A nanobody against an HxlR-family regulator, substitution by substitution

The starting design was a 115-residue nanobody set against a bacterial DNA-binding transcriptional regulator of the HxlR family. Both chains are numbered sequentially here, without antibody numbering.

Target: MRHNEGEVDRPLPGRPVRGSDSGRPMMAALDLFGRRWALRIVWELRFGKSRFSDLRNEIEGISSSTLSQRLSELSAAHIVAQTSDGAYRLSYQGKALLIALGPLELWAKAWAKAVRDGAPEDPADRA

Starting nanobody: EVQLVESGGGLVQAGESLRLSCAASGSISSDDILGWYRQPPGKQREGVAAIFLGDFTSYAESVKGRFAISKANAKNTVYLQMNSLRPEDTAVYYCKVSESDNAYWGQGTQVTVSS

In silico complex, binder last:
């Protein structure tokens, strides 16, 4: 029952999701974003609509079945929409999500540099 | 329906700047994605810059820090300021407006950067 995921268990605000019984919006977002490639697909649509094949070519290592499943999940969450000619685009909420991710991108670059260069020792750990 | 006309292309030396303009024939909604694409010689068209939801901007990594997209709603015009140009920026540059169901393209303007 619970493993019939494509048709019954979609992460929507106000519904139970992985990691939350209360249906809190942030927990729904974290569940959706924790799915492999989910945010990468949103990123790849930042310049406008893209066909399935273009997305697959841009996202190295994604299979067609995974891309199809992620697009279905993002569409059900109203982040992505399909155009009448079969391409995919960001909805209004998808564009807003992309904007909300800007500070995270800045943090991630600084974090990667710190990891590469060796993070400073935490003074509290010396005691 | 939107018609787009690009201008401002030309031949420049590496390190110089150009400003591209894109005049639109219809209203540009704040919900639209306004952008610039380019097609280098012998390559596929690639995204360069986009502006949407007011003034949020996004760029291809290869141009980040050198190019700036902007819009002038009163003039119904989208601009691409291109600084520190490199020979690899040589391409036909296209303006694009992406609505919910439709995308409109300009005719393209050639930018050639000589070493």
């Amino acid at each position: 029952m619970r493993h019939n995921e494509g048709e019954v268990d979609r992460p929507l605000p106000g519904r139970p999701v992985r990691g939350s019984d209360s249906g809190r919006p942030m927990m729904a977002a974290l569940d959706l974003f924790g799915r492999r490639w989910a945010l990468r697909i949103v990123w790849e649509l930042r310049f406008g609509k893209s066909r399935f094949s273009d997305l697959r070519n841009e996202i190295e290592g994604i299979s067609s079945s995974t891309l199809s499943q992620r697009l279905s999940e993002l569409s059900a969450a109203h982040i992505v929409a399909q155009t009448s000619d079969g391409a995919y685009r960001l909805s209004y909420q998808g564009k807003a999500l992309l904007i909300a991710l800007g500070p995270l991108e800045l943090w991630a670059k600084a974090w990667a540099k710190a990891v590469r260069d060796g993070a400073p020792e935490d003074p509290a750990d010396r005691a | 329906e939107v018609q787009l006309v690009e201008s401002g292309g030309g031949l420049v030396q590496a390190g110089e700047s150009l400003r591209l303009s894109c005049a639109a024939s219809g209203s540009i909604s704040s919900d639209d994605i306004l952008g610039w694409y380019r097609q280098p010689p012998g390559k596929q068209r690639e995204g360069v810059a986009a502006i949407f939801l007011g003034d949020f901007t996004s760029y291809a990594e290869s141009v980040k820090g050198r190019f700036a997209i902007s819009k002038a709603n009163a003039k119904n015009t989208v601009y691409l300021q291109m600084n520190s140009l490199r020979p690899e920026d040589t391409a036909v540059y296209y303006c694009k407006v992406s609505e919910s169901d439709n995308a409109y393209w300009g005719q393209g303007t050639q930018v050639t950067v000589s070493s």

The nanobody sat across the target's helices and neighboring loops. In CDR1, D31 and I33 met target K95. In CDR2, F52, L53 and F56 together covered a helical patch made of target Y92, K95, L98 and I99, while S58 hydrogen-bonded to target R46. Nanobody Y37 and A50 lay against target F47, and framework K64 formed a salt bridge with target E105, close to the like-charged K109. In CDR3, S100 and D101 reached target R89 and S84, respectively. Every structure and binding outcome here was computed, and none was measured.

The first variant combined D31S and L53I, and its predicted binding was weaker than the start's. Nanobody D31 had made a backbone hydrogen bond with target K95, and L53 had rested on target Y92, K95 and I99. The variant could not be placed reliably. Isoleucine branches closer to the backbone and may fit differently, but the two effects cannot be separated.

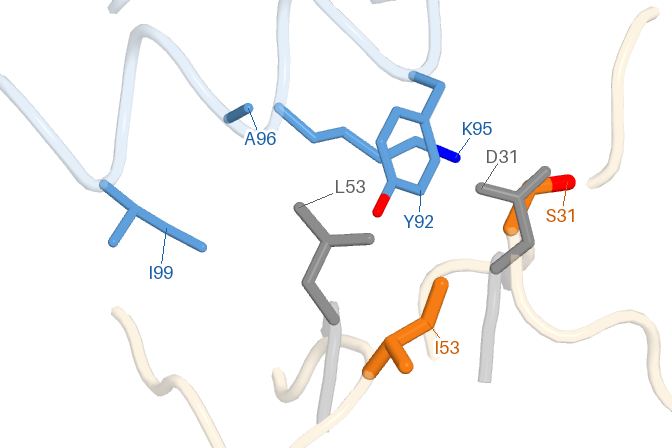
L53I and D31S near target Y92, K95, A96 and I99, with the variant overlaid on the earlier pose (old side chains gray, new ones orange, target residues blue). Only one of the repeated predictions is pictured each time, with dashes for its possible hydrogen bonds; the text follows the consensus of the predictions, so the two can differ.

S98L, in CDR3, was predicted to diminish binding. The serine had only grazed target F47 and G48, and with leucine the model found no dependable binding position. A larger, purely hydrophobic side chain may be a poor match for this loop's backbone.

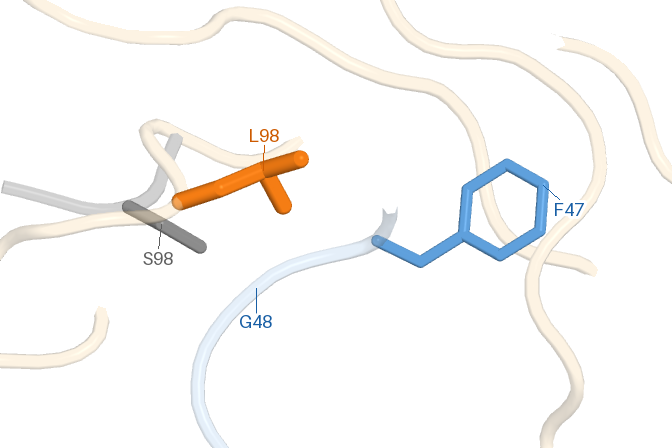
S98L beside target F47 and G48.

With S58E and D101R together, computed binding went down. Both original residues had made hydrogen bonds, S58 to target R46 and D101 to target S84. Glutamate might seem a natural partner for arginine, but both replacements were longer than the originals, and the variant's placement became uncertain. Either could have been responsible.

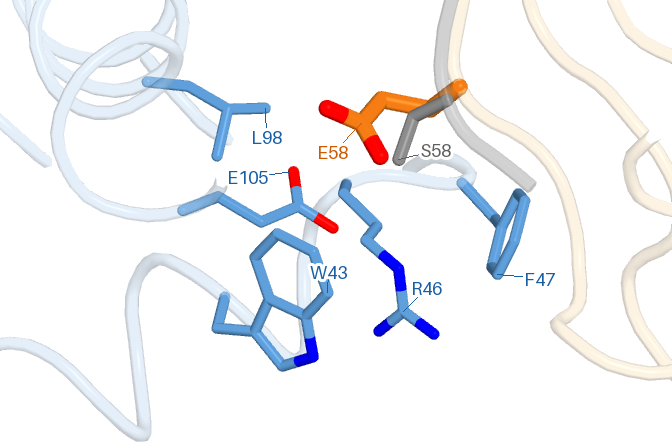
S58E among target W43, R46, F47, L98 and E105.

D101L alone was predicted to be damaging. The aspartate had hydrogen-bonded to both the backbone and side chain of target S84. Leucine has a similar shape but no polar tip, which may explain why no convincing complex emerged.

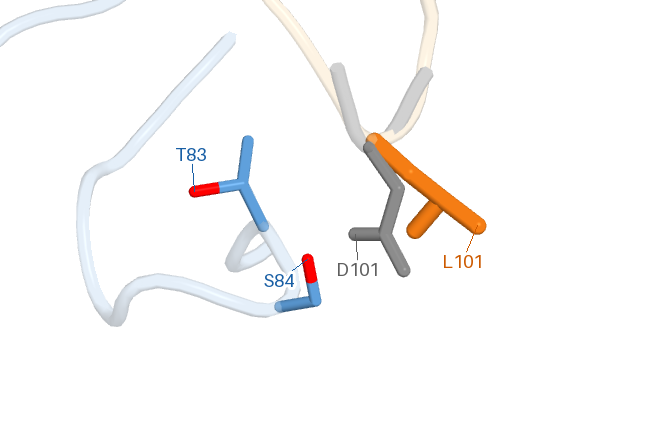
D101L next to target T83 and S84.

Pairing S100F with D101Y gave weaker predicted binding. Two aromatic rings replaced small polar residues that had been hydrogen-bonded to target R89 and S84. The model could not settle on an arrangement, perhaps because the rings crowded this part of CDR3.

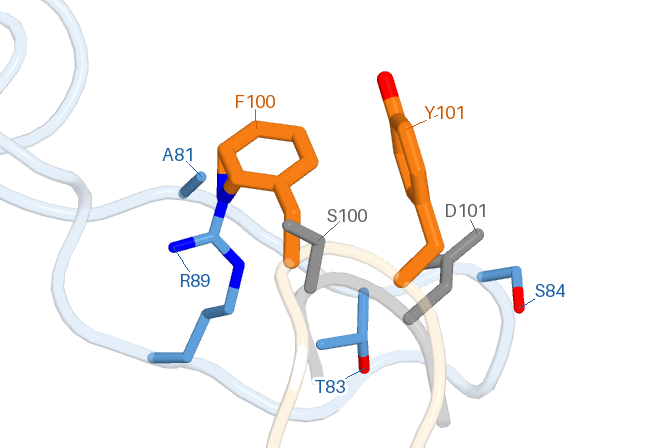
S100F and D101Y near target T83, S84 and R89.

F56Y was predicted to boost binding, and this variant became the best design so far. The ring lay against target I99 both before and after. Tyrosine keeps the aromatic surface and adds a hydroxyl, but no new hydrogen bond appeared, so the contacts leave the gain unexplained.

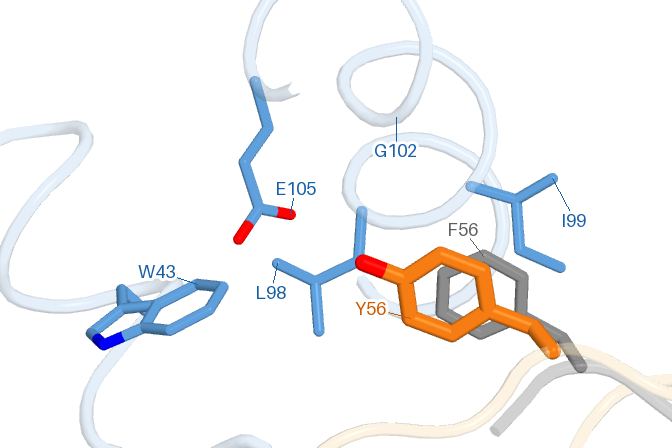
F56Y with target W43, L98, I99 and E105.

On that background, D101Y sent computed binding sharply down. The aspartate now only brushed target T83 and S84, yet replacing it left the nanobody without a reliable position. Together with the leucine result, this suggested that the site favors a compact polar side chain even when its contacts are light.

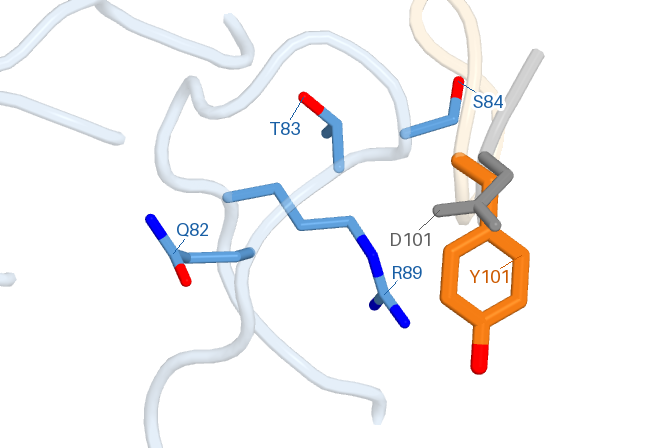
D101Y near target Q82, T83, S84 and R89.

I33N, in CDR1, was predicted to diminish binding greatly. The isoleucine had leaned on target K95, and the asparagine variant had no trustworthy placement. Lysine's charged tip sits on a long hydrocarbon stem, which probably suits a nonpolar neighbor better than an amide.

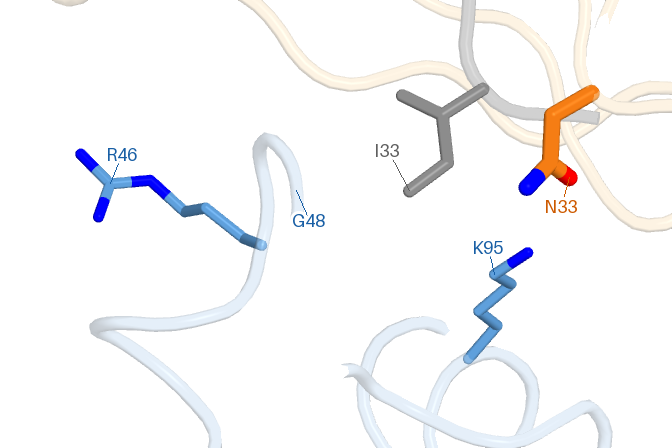
I33N among target R46, G48 and K95.

S98D gave stronger predicted binding and was carried forward alongside F56Y. Where serine had just skimmed target F47, aspartate sat against target G48 and hydrogen-bonded to the backbone of K49. Its carboxylate could accept a bond from the loop, something the earlier leucine could not do. Nanobody K64 also lost its close approach to target K109.

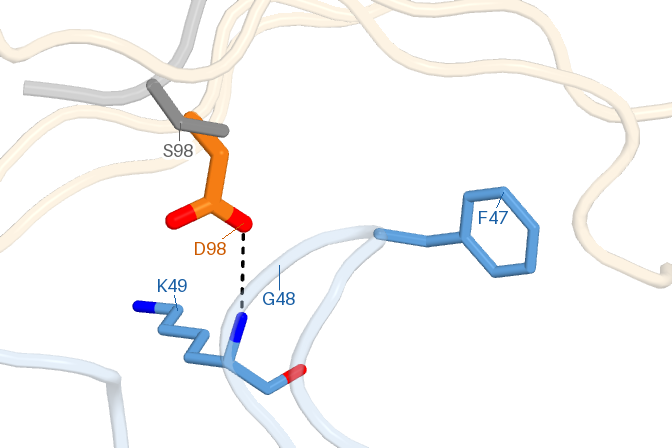
S98D against target F47, G48 and K49.

The combination of S58T and S100N was predicted to be advantageous, and both joined the best design so far. T58 preserved serine's hydrogen bond and contact with target R46. N100 kept the backbone hydrogen bond with target R89 and also nestled against that residue. Both added a little bulk while staying polar, though neither can be credited alone. The gain came despite nanobody K64 again lying near target K109.

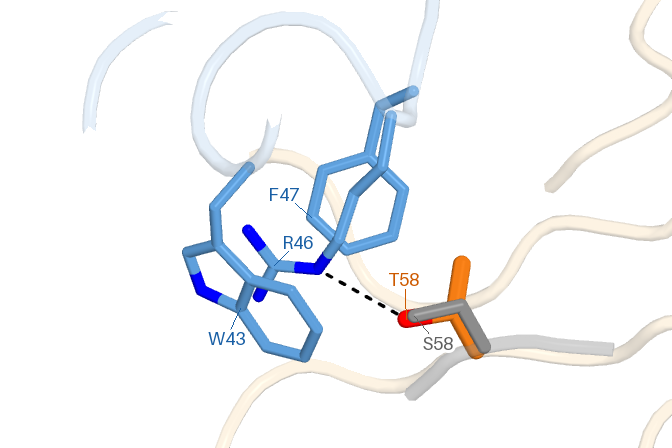
S58T with target W43, R46 and F47.

N102Y was predicted to be tolerated, with binding about unchanged, and was not kept. Asparagine and tyrosine each made only glancing contact with target K49, so the ring apparently found little to engage.

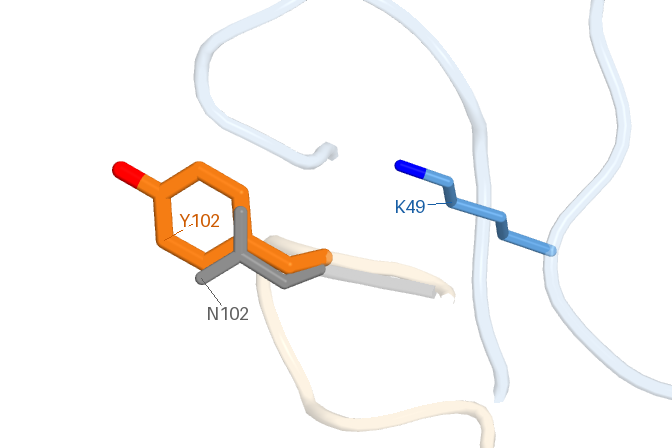
N102Y near target K49.

With S29F and D101N, computed binding went up, and the pair was retained. Nanobody position 29 had no consistent target contact with either side chain. N101 kept aspartate's hydrogen bond to the backbone of target S84 but gave up a backbone bond with target K49. Meanwhile, nanobody D98 gained a salt bridge to K49, and E99 and N102 gained backbone hydrogen bonds with it. This rearrangement points toward D101N, which stays compact and polar, but a contribution from S29F cannot be excluded.

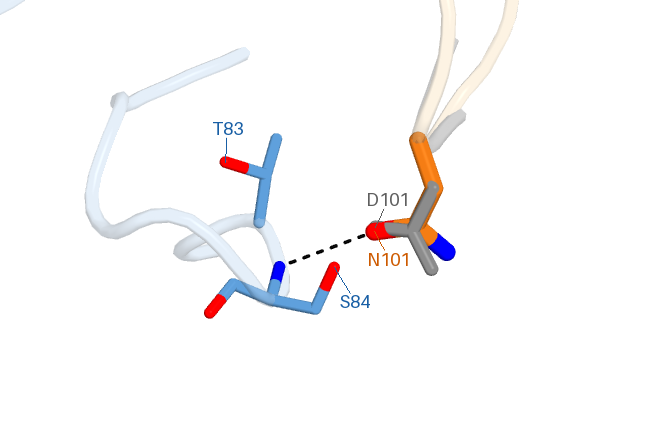
D101N beside target T83 and S84.

A50E with L53P was predicted to be very damaging. Nanobody A50 had touched target F47, and L53 had covered target Y92, K95 and I99. The variant could not be positioned with any certainty. A charge against the phenyl ring, or a proline reshaping CDR2 and shrinking its hydrophobic surface, could each account for that.

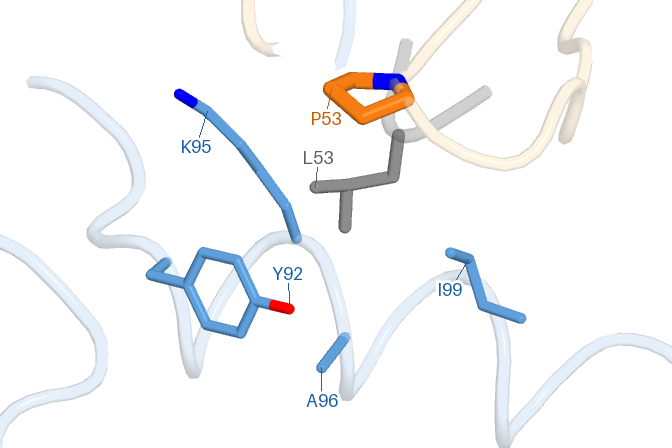
L53P near target Y92, K95, A96 and I99, with the variant overlaid on the earlier pose.

N100G weakened predicted binding. Asparagine had rested against target R89 and hydrogen-bonded to it, whereas glycine only brushed target K49, T83 and R89. Nanobody D98 lost its contact and salt bridge with the K49 side chain, and E99 lost its backbone bond to K49, although N101 gained one. The asparagine may therefore have steadied the surrounding loop as well as holding R89.

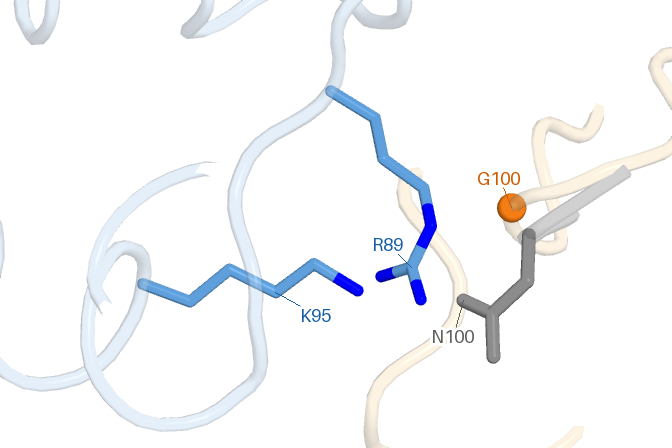
N100G with target R89 and K95.

Computed binding also fell below the best design so far when N100G was paired with N102D. Glycine again gave up the hold on target R89, and the bonds around K49 shifted much as before. D102 lost asparagine's backbone hydrogen bond with target K49 and scarcely reached it, so a negative charge near the lysine did not make up the loss.

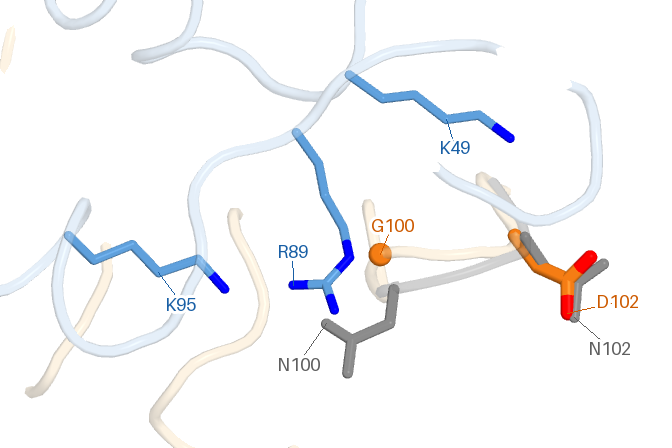
N100G and N102D near target K49, R89 and K95.

D31Y made predicted binding far weaker. Aspartate's backbone hydrogen bond with target K95 disappeared, and tyrosine found no lasting partner. Elsewhere, nanobody F52 gained contact with target L98 and I99, and T58 with target F47, while Y56 left target L98 and D98 stopped resting against target G48 and K49. The substitution seems to have shifted how the nanobody sat.

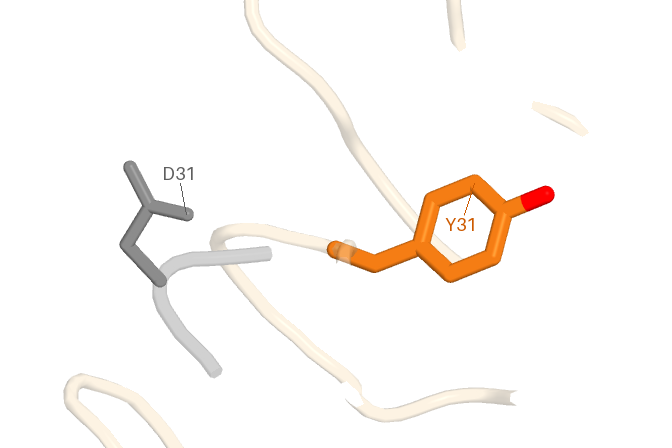
D31Y, with the old nanobody overlaid on the new pose and no target residue close enough to be drawn.

D98A was predicted to cause a large drop in binding. Aspartate had lain against target G48 and K49, holding the lysine by both a salt bridge and a hydrogen bond to its backbone. Alanine kept none of this, and nanobody E99 and N102 also lost their backbone bonds with K49. The carboxylate appeared to anchor this whole stretch of CDR3.

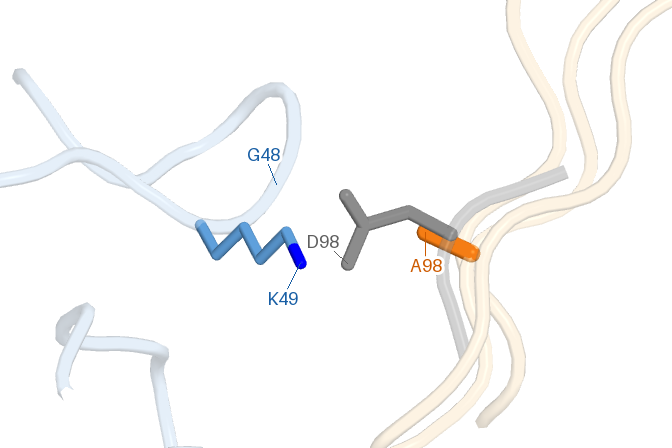
D98A beside target G48 and K49.

With A50W and N101T, computed binding went down steeply. Alanine had fitted against target F47, and asparagine had bonded to the backbone of target S84. No credible complex was obtained. Tryptophan may have been too large, or threonine too short to reach, and the pair does not distinguish these possibilities.

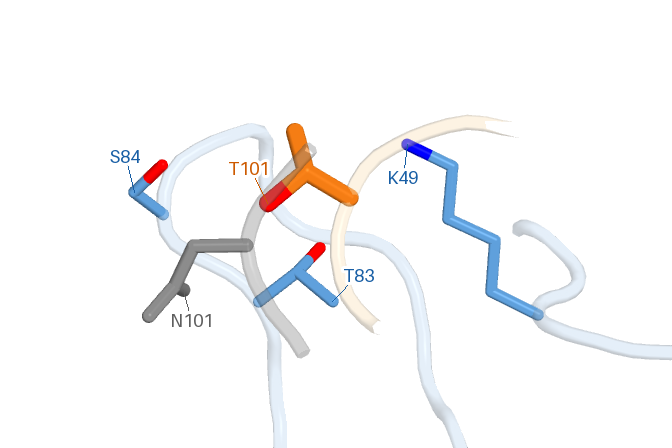
N101T near target K49, T83 and S84.

The best design overall carried S29F, F56Y, S58T, S98D, S100N and D101N. Its predicted binding was far stronger than the start's, and its interface was modelled with confidence.

Final nanobody: EVQLVESGGGLVQAGESLRLSCAASGSIFSDDILGWYRQPPGKQREGVAAIFLGDYTTYAESVKGRFAISKANAKNTVYLQMNSLRPEDTAVYYCKVDENNNAYWGQGTQVTVSS

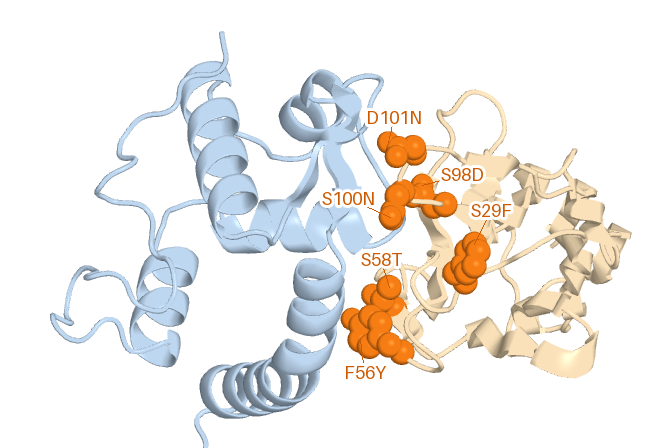
The whole final complex, with the target pale blue, the nanobody pale orange and the side chains that differ from the start as orange spheres.

Against this target, the predictions favor a hydrophobic face flanked by compact polar residues. The target's helical patch of Y92, K95, L98 and I99 was covered by nanobody I33, F52, L53 and Y56, with nonpolar isoleucine preferred to asparagine at 33 and tyrosine to phenylalanine at 56. Nanobody D31 supplied a backbone bond with target K95. Target F47 was held by nanobody I33, Y37 and the small A50, target R46 by T58 and the backbone of Y59, and target E105 by K64.

In CDR3, the predictions favor aspartate at 98 to hold target K49, supported by backbone bonds from nanobody E99 and N102. They also favor modest polar side chains at 100 and 101, both asparagine in the best design, facing target R89 and S84. They argue against leucine or alanine at 98, glycine at 100, leucine or tyrosine at 101, and tyrosine at 31. Replacing A50 or L53 also lowered predicted binding each time, although those substitutions were only tried in pairs and the case against them is less certain.